# Side-chain replacements in a nanobody against a DUF3168 domain-containing protein

The target, a DUF3168 domain-containing protein: MNISEELQRYLYAKLRTVPEVLTLAGGRVYDRVPDNATFPYVSFGPSDIVDDGAECIEAETHTIQLDVWSRAVGKGECKNITDGVKKALIRDTPALSDNAIVEMTVPYCQVVTDPDGLTSHGIIQVEIKVEIA

The starting nanobody (VHH): QVQLVESGGGLVQPGGSLRLSCAASGFTFDDFAMNWVRQPPGKGLEWVSGILIDGDLTTYADSVEGRFTIIRDNDKKMVYLQMTSLKTEDTAVYYCARYVDYSRDGPRWHEGQGTQVTVSS

A model of the two together, with the target as the first chain:
């Protein structure tokens, strides 16, 4: 199993137990959003991998975007879920089966309203530095 | 009409155990995550624990993690809260709750009448 798949699987399980995701979003976390998805929910967005090794150390930095979607009145629901996810991820020290996670951070986090005026969108960029076993 | 009826509260000494029950009716219970919230004396509601529809995923407030266990029985339409190692700060009215939606004033819950838990020597 490659590191990217392992990280997404870890995040999927973690996100469903985040209090705000569980309570407000019913644990709805999707890799592929179903056609008639119930709001609110969290989905996986773009991901990226950059070689970050040094001499004698093999390492990668993964960036994974998480998207929070809400159609409640105003941005409150979306902000609450987005904040809950960020808080949970920056407190966390995940363990992978084959590789060591050195650091997990959230360098970017913002809530915006989509052009339709009805959908709030929380954007969370997670950065994960992994030492390759 | 949504009905949630809590029971099992009482007076217990610190370090003791208690199991709360919640009977649900008037909605498709299996389709909703369920929660326990509590109201300590003179304070607002605080969230305690939640459980997803499949029953395998639970989460807890930091103050109760490791001491409380939420359980659901979808066949009987019941939610339980098993409390152990009770502390005086756990004294509160406990409510079984279902999330409704998020209004301008914050989240709205359907909750029952509550059951009193008092932890005192």
């Amino acid at each position: 199993m490659n590191i990217s798949e392992e990280l997404q699987r870890y995040l999927y399980a973690k996100l469903r137990t985040v209090p705000e995701v569980l309570t407000l979003a019913g644990g709805r976390v999707y890799d592929r959003v179903p056609d008639n998805a119930t709001f609110p929910y969290v989905s996986f967005g773009p991901s990226d991998i950059v070689d970050d090794g040094a001499e004698c150390i093999e390492a990668e930095t993964h960036t994974i975007q998480l998207d929070v979607w809400s159609r409640a009145v105003g941005k409150g629901e979306c902000k609450n879920i987005t904040d809950g996810v960020k808080k949970a991820l920056i407190r966390d020290t995940p363990a992978l089966s084959d590789n060591a996670i050195v650091e997990m951070t959230v360098p970017y986090c913002q809530v915006v309203t989509d052009p339709d005026g009805l959908t709030s969108h929380g954007i969370i960029q997670v950065e994960i530095k992994v030492e390759i076993a | 009409q949504v009905q949630l009826v809590e029971s099992g509260g009482g007076l217990v000494q610190p370090g003791g155990s208690l199991r709360l029950s919640c009977a649900a009716s008037g909605f498709t219970f299996d389709d909703f995550a369920m929660n326990w919230v509590r109201q300590p004396p003179g304070k607002g509601l605080e969230w305690v624990s939640g459980i997803l529809i499949d029953g395998d995923l639970t989460t807890y407030a930091d103050s109760v993690e490791g001491r409380f266990t939420i359980i659901r029985d979808n066949d009987k339409k019941m939610v339980y809260l098993q409390m152990t190692s009770l502390k005086t700060e756990d004294t509160a009215v406990y409510y079984c709750a279902r999330y409704v939606d998020y209004s301008r004033d914050g989240p709205r819950w359907h909750e029952g009448q509550g059951t009193q838990v008092t932890v005192s020597s």

Residues are numbered sequentially along each chain, without an antibody numbering scheme. Binding has not been measured; every structure and outcome here is a computational prediction.

The site includes the target's helical residues R16, T17, P19, L22, T23, L24, G76, E77 and N80, along with nearby loop residues such as G26. In the starting design, the nanobody's framework residue W47 rests on target P19 and T23. In and around its second complementarity-determining region (CDR2), L52, L57 and T59 cover the target surface near R16, T17 and L22, with T59 hydrogen-bonding to the T17 backbone. Nanobody D54 and D62 form salt bridges with target R16 and R91, respectively. From CDR3, Y99 and Y102 reach the patch around target L24 and E77.

Step 1. The replacement P107F, in CDR3 of the starting design, greatly reduces predicted binding. The proline only grazes target L24, and with phenylalanine the nanobody can no longer be placed on the target with confidence. Proline restricts the backbone and may help shape the loop, or the aromatic ring may simply lack room. The starting design remains the current lead.

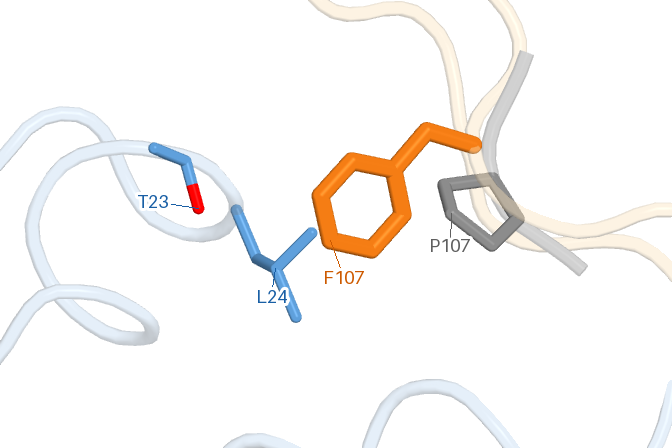
P107F beside target T23 and L24, with the old side chain in gray, the new one in orange and target residues in blue. Dashes in these pictures mark polar contacts in a single prediction; the discussion ignores those that don't recur across predictions.

Step 2. With D31E, in CDR1, predicted binding is essentially unchanged. Neither aspartate nor glutamate makes a lasting contact with the target here, so lengthening the side chain while keeping its charge probably has little bearing on the interface. The current lead keeps D31.

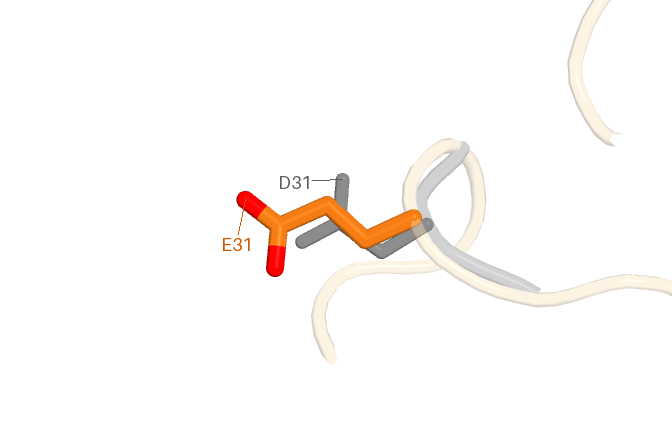
D31E, with no target residue close enough to be drawn.

Step 3. Y99L, in CDR3, gives a much lower predicted affinity. The tyrosine lies against target L24 and forms a hydrogen bond with target E77, whereas the leucine variant has no reliable bound orientation. Leucine is hydrophobic enough to suit L24, but it lacks the flat ring and the hydroxyl, and either loss could matter. Y99 stays.

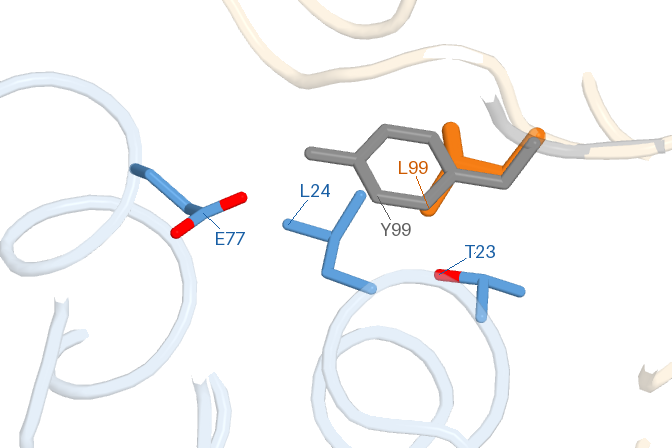
Y99L laid onto the earlier design's pose, with target T23, L24 and E77.

Step 4. At the same position, Y99A is expected to reduce affinity sharply. A methyl group can neither cover target L24 as the ring does nor hydrogen-bond to target E77, and no convincing complex emerges. Since a very small side chain also fares badly, the likely problem is the loss of the tyrosine's interactions rather than crowding. The replacement is dropped.

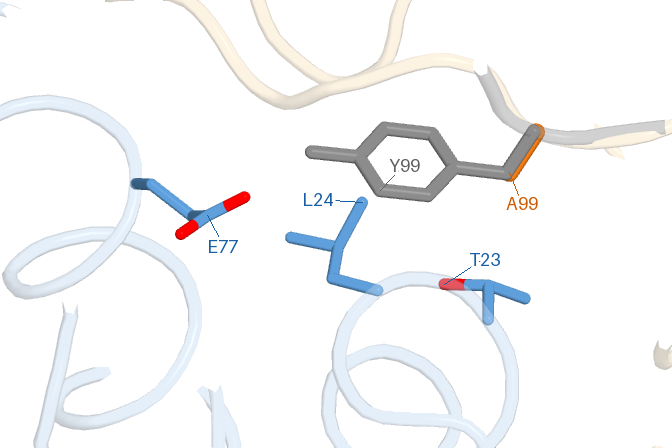
Y99A superimposed on the earlier design's pose, near target T23, L24 and E77.

Step 5. Predicted binding is strongly reduced by A33Y, in CDR1. The alanine makes only glancing contact with target L22, and the tyrosine variant's position on the target is uncertain. A light contact need not mean that there is space to fill: the gap here is probably too narrow for an aromatic ring. A33 is retained.

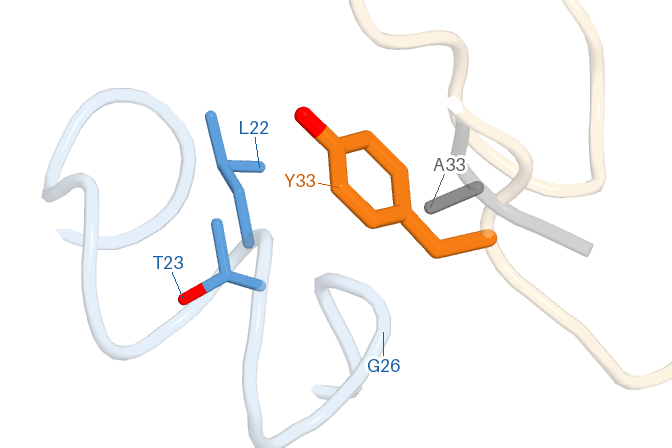
A33Y with target L22, T23 and G26.

Step 6. L57A, in CDR2, greatly improves predicted binding. The leucine presses against target R16 and T17, while the alanine only brushes these residues and L22. Its neighbors gain contacts, however: nanobody L52 now packs against target R16, and nanobody D56 forms a salt bridge with the same arginine. Removing bulk plausibly lets the loop settle around R16, whose positive charge suits an aspartate. The L57A variant becomes the current lead.

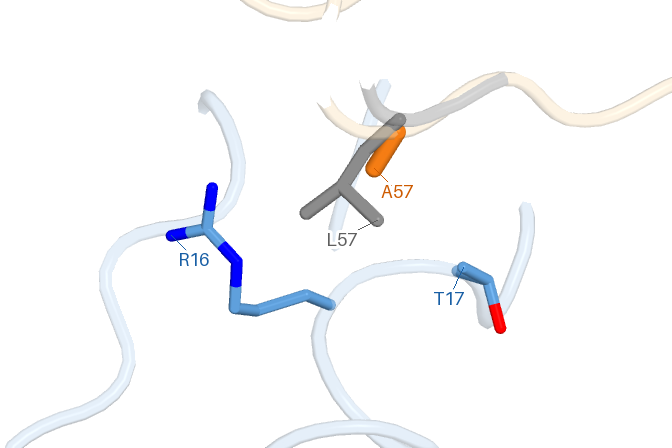
L57A with target R16 and T17.

Step 7. Made in CDR3 of this new lead, Y102L is expected to hurt binding severely. The tyrosine lies across target L24, G76 and E77 and hydrogen-bonds to N80; with leucine, no dependable arrangement of the complex is found. Glycine has no side chain, so the helix at G76 probably offers a surface better matched to a flat ring than to a branched group. Y102 is kept.

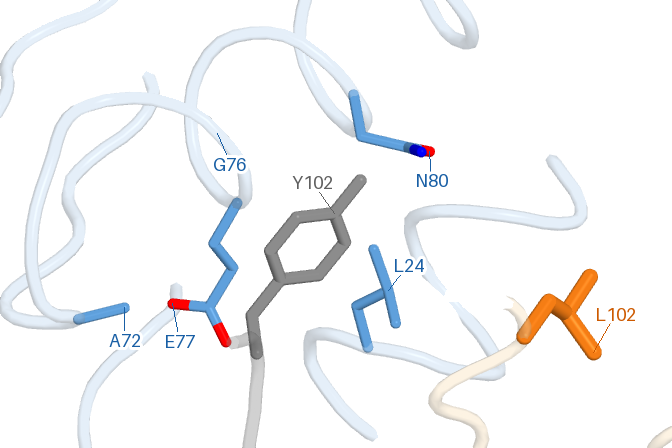
Y102L laid onto the earlier design's pose, with target L24, A72, G76, E77 and N80.

Step 8. Predicted affinity is far lower with L52F, in CDR2. The leucine touches target R16, L22, G26 and G27. Phenylalanine still meets the arginine and the glycines but loses L22, and closer packing of nanobody A57 against R16 does not make up the difference. The larger, rigid ring seems to fit this part of the site poorly, and the current lead keeps L52.

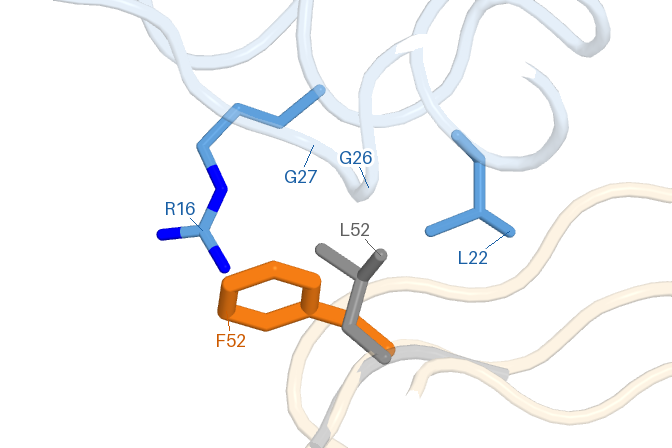
L52F among target R16, L22, G26 and G27.

Step 9. Y102I reduces predicted binding by a wide margin. The variant cannot be confidently positioned, so there are no new contacts to compare with the old. Like leucine, isoleucine offers neither a broad face for target L24, G76 and E77 nor a hydroxyl for N80, which suggests that hydrophobic character alone is insufficient here. The replacement is set aside.

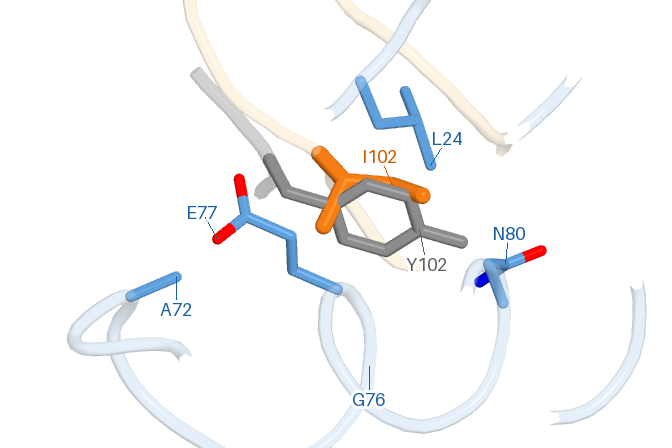
Y102I with target L24, A72, G76, E77 and N80.

Step 10. The replacement L52Y is expected to reduce affinity greatly. Tyrosine preserves the leucine's contacts with target R16 and G27 but gives up L22 and G26. Nanobody T59 also loses its hydrogen bond to the backbone of target T17. Together with L52F, this suggests that an aromatic ring at position 52 pushes the surrounding interface out of alignment. The current lead stands.

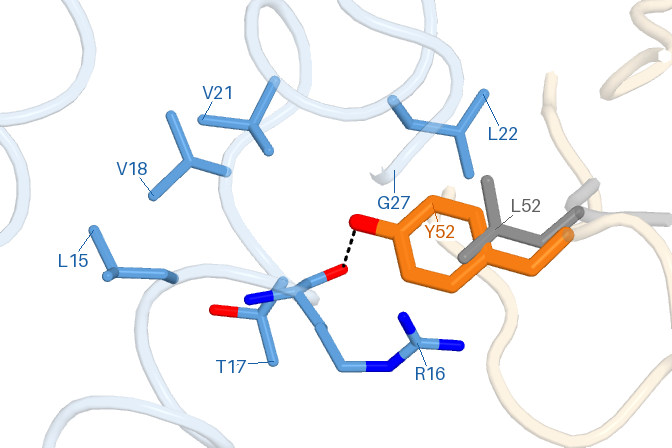
L52Y with target L15, R16, T17, V18, V21, L22 and G27.

Step 11. With G50N, at the base of CDR2, predicted affinity is much lower. The glycine just reaches target L22, and the asparagine variant yields no trustworthy model of the complex. An amide here may crowd the interface, or bury a polar group beside a hydrophobic residue without a hydrogen-bonding partner. G50 stays.

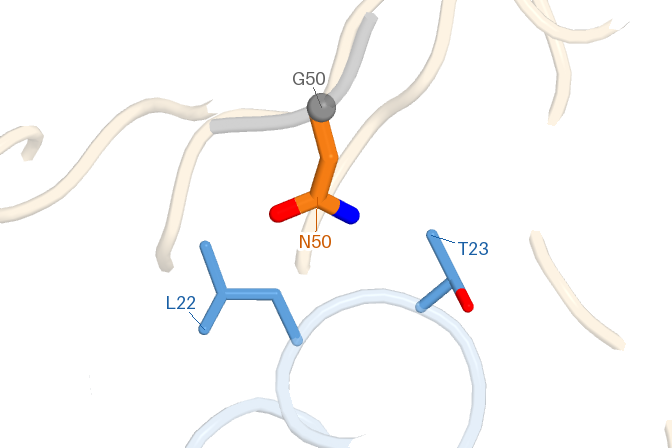
G50N beside target L22 and T23.

Step 12. Y102N leaves predicted binding greatly reduced. Asparagine can form hydrogen bonds, but it is probably too short to span target L24, G76 and E77 and reach N80 as tyrosine does, and the bound orientation is again unresolved. Neither aliphatic bulk nor a small polar group substitutes for Y102, which remains in the current lead.

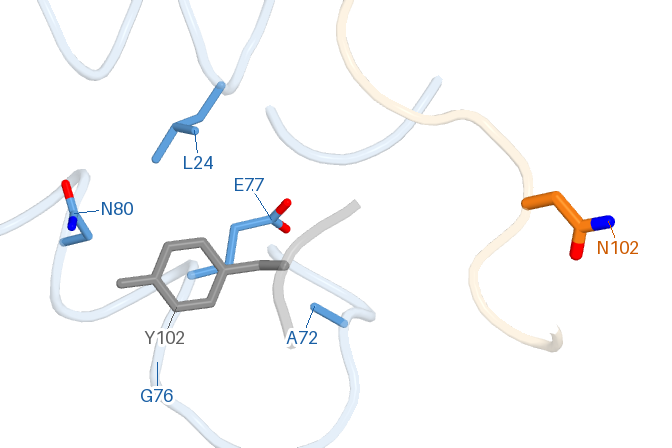
Y102N superimposed on the earlier design's pose, near target L24, A72, G76, E77 and N80.

Step 13. Predicted affinity is higher with L52S. Serine gives up the leucine's packing against target G26 and G27, stays in contact with L22, and now meets R16 through a hydrogen bond. Nanobody A33 comes to rest on target L22 and G26, and the backbone of nanobody I53 hydrogen-bonds to that of G26, although the salt bridge between nanobody D56 and target R16 is lost. The small polar side chain appears to let both CDR1 and CDR2 approach more closely, consistent with the poor showing of the aromatic rings. L52S joins L57A in the current lead.

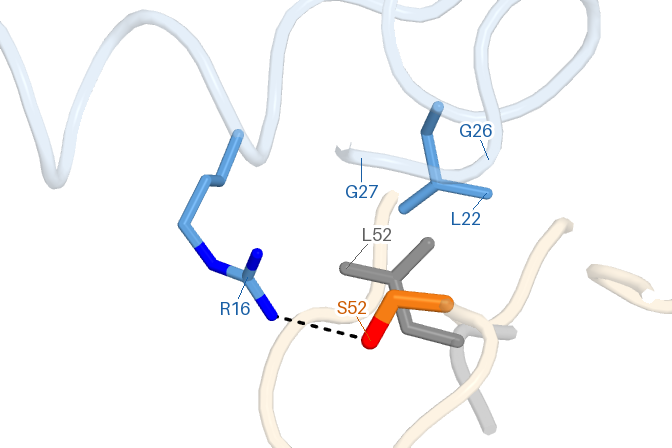
L52S among target R16, L22, G26 and G27.

Step 14. On this background, Y99I is expected to hurt binding badly. The tyrosine still contacts target L24 and hydrogen-bonds to E77 in the current lead, while the isoleucine variant has no well-defined placement. As with leucine, the likely reason is that an aliphatic side chain reproduces neither the ring's shape nor its hydrogen bond to the carboxylate. Y99 is retained.

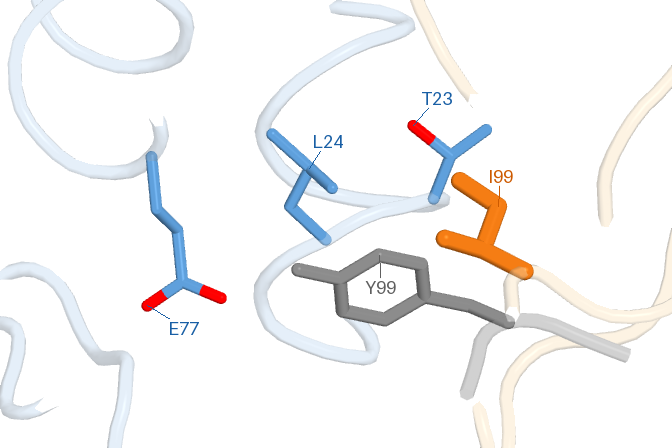
Y99I with target T23, L24 and E77.

Step 15. Y99A, now made alongside L52S and L57A, gives a far lower predicted affinity than the current lead. Alanine removes the groups that meet target L24 and E77, and, as in step 4, no reliable complex results. The changes in CDR2 apparently do not relieve the dependence on this CDR3 tyrosine, so the replacement is not carried forward.

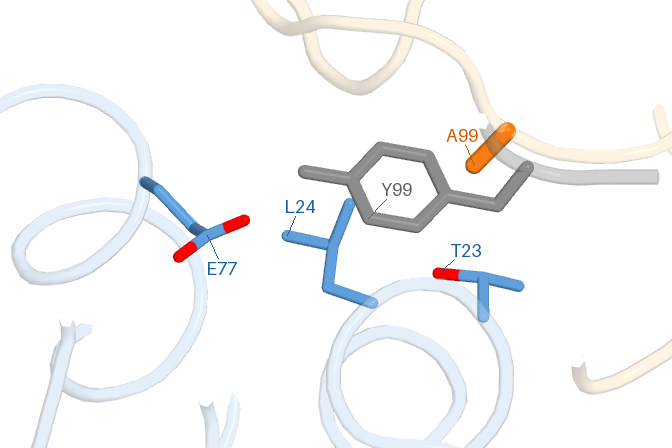
Y99A with target T23, L24 and E77.

The best design of the series carries L52S and L57A. Its predicted binding is much improved over the start, and its interface is modelled with moderate confidence.

Its sequence: QVQLVESGGGLVQPGGSLRLSCAASGFTFDDFAMNWVRQPPGKGLEWVSGISIDGDATTYADSVEGRFTIIRDNDKKMVYLQMTSLKTEDTAVYYCARYVDYSRDGPRWHEGQGTQVTVSS

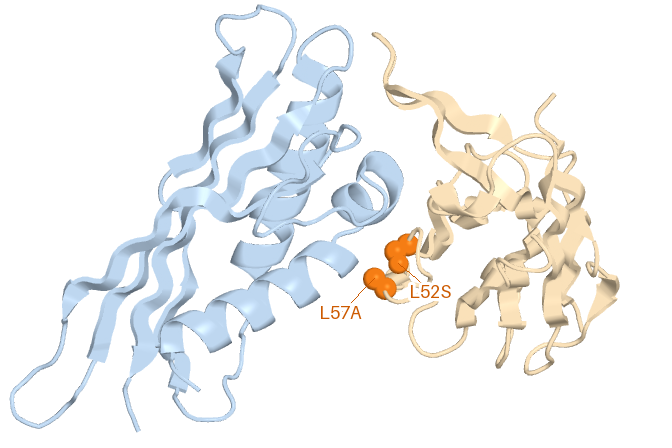
The whole final complex, with the target in pale blue, the nanobody in pale orange and the side chains that differ from the start, S52 and A57, as orange spheres.

Against this target, the predictions favor tyrosines at nanobody positions 99 and 102, where they pack against target L24 and hydrogen-bond to E77 and N80, respectively. Every aliphatic or shorter substitute tried is strongly disfavored, although no variant separates the role of the ring from that of the hydroxyl. Around target R16, L22 and G26, they favor small nanobody side chains: alanine at 33 and 57, glycine at 50, and a serine at 52 that hydrogen-bonds to R16, with the I53 backbone bonding to G26. Nanobody W47, D54 and T59 complete the modelled interface through aromatic packing on P19 and T23, a salt bridge to R16 and a hydrogen bond to the T17 backbone, but none of them is varied here. The predictions argue against aromatic rings at 33, 52 and 107 and against asparagine at 50. Overall, they favor a binder that keeps its CDR3 tyrosines and leaves CDR1 and CDR2 room to lie close to the target.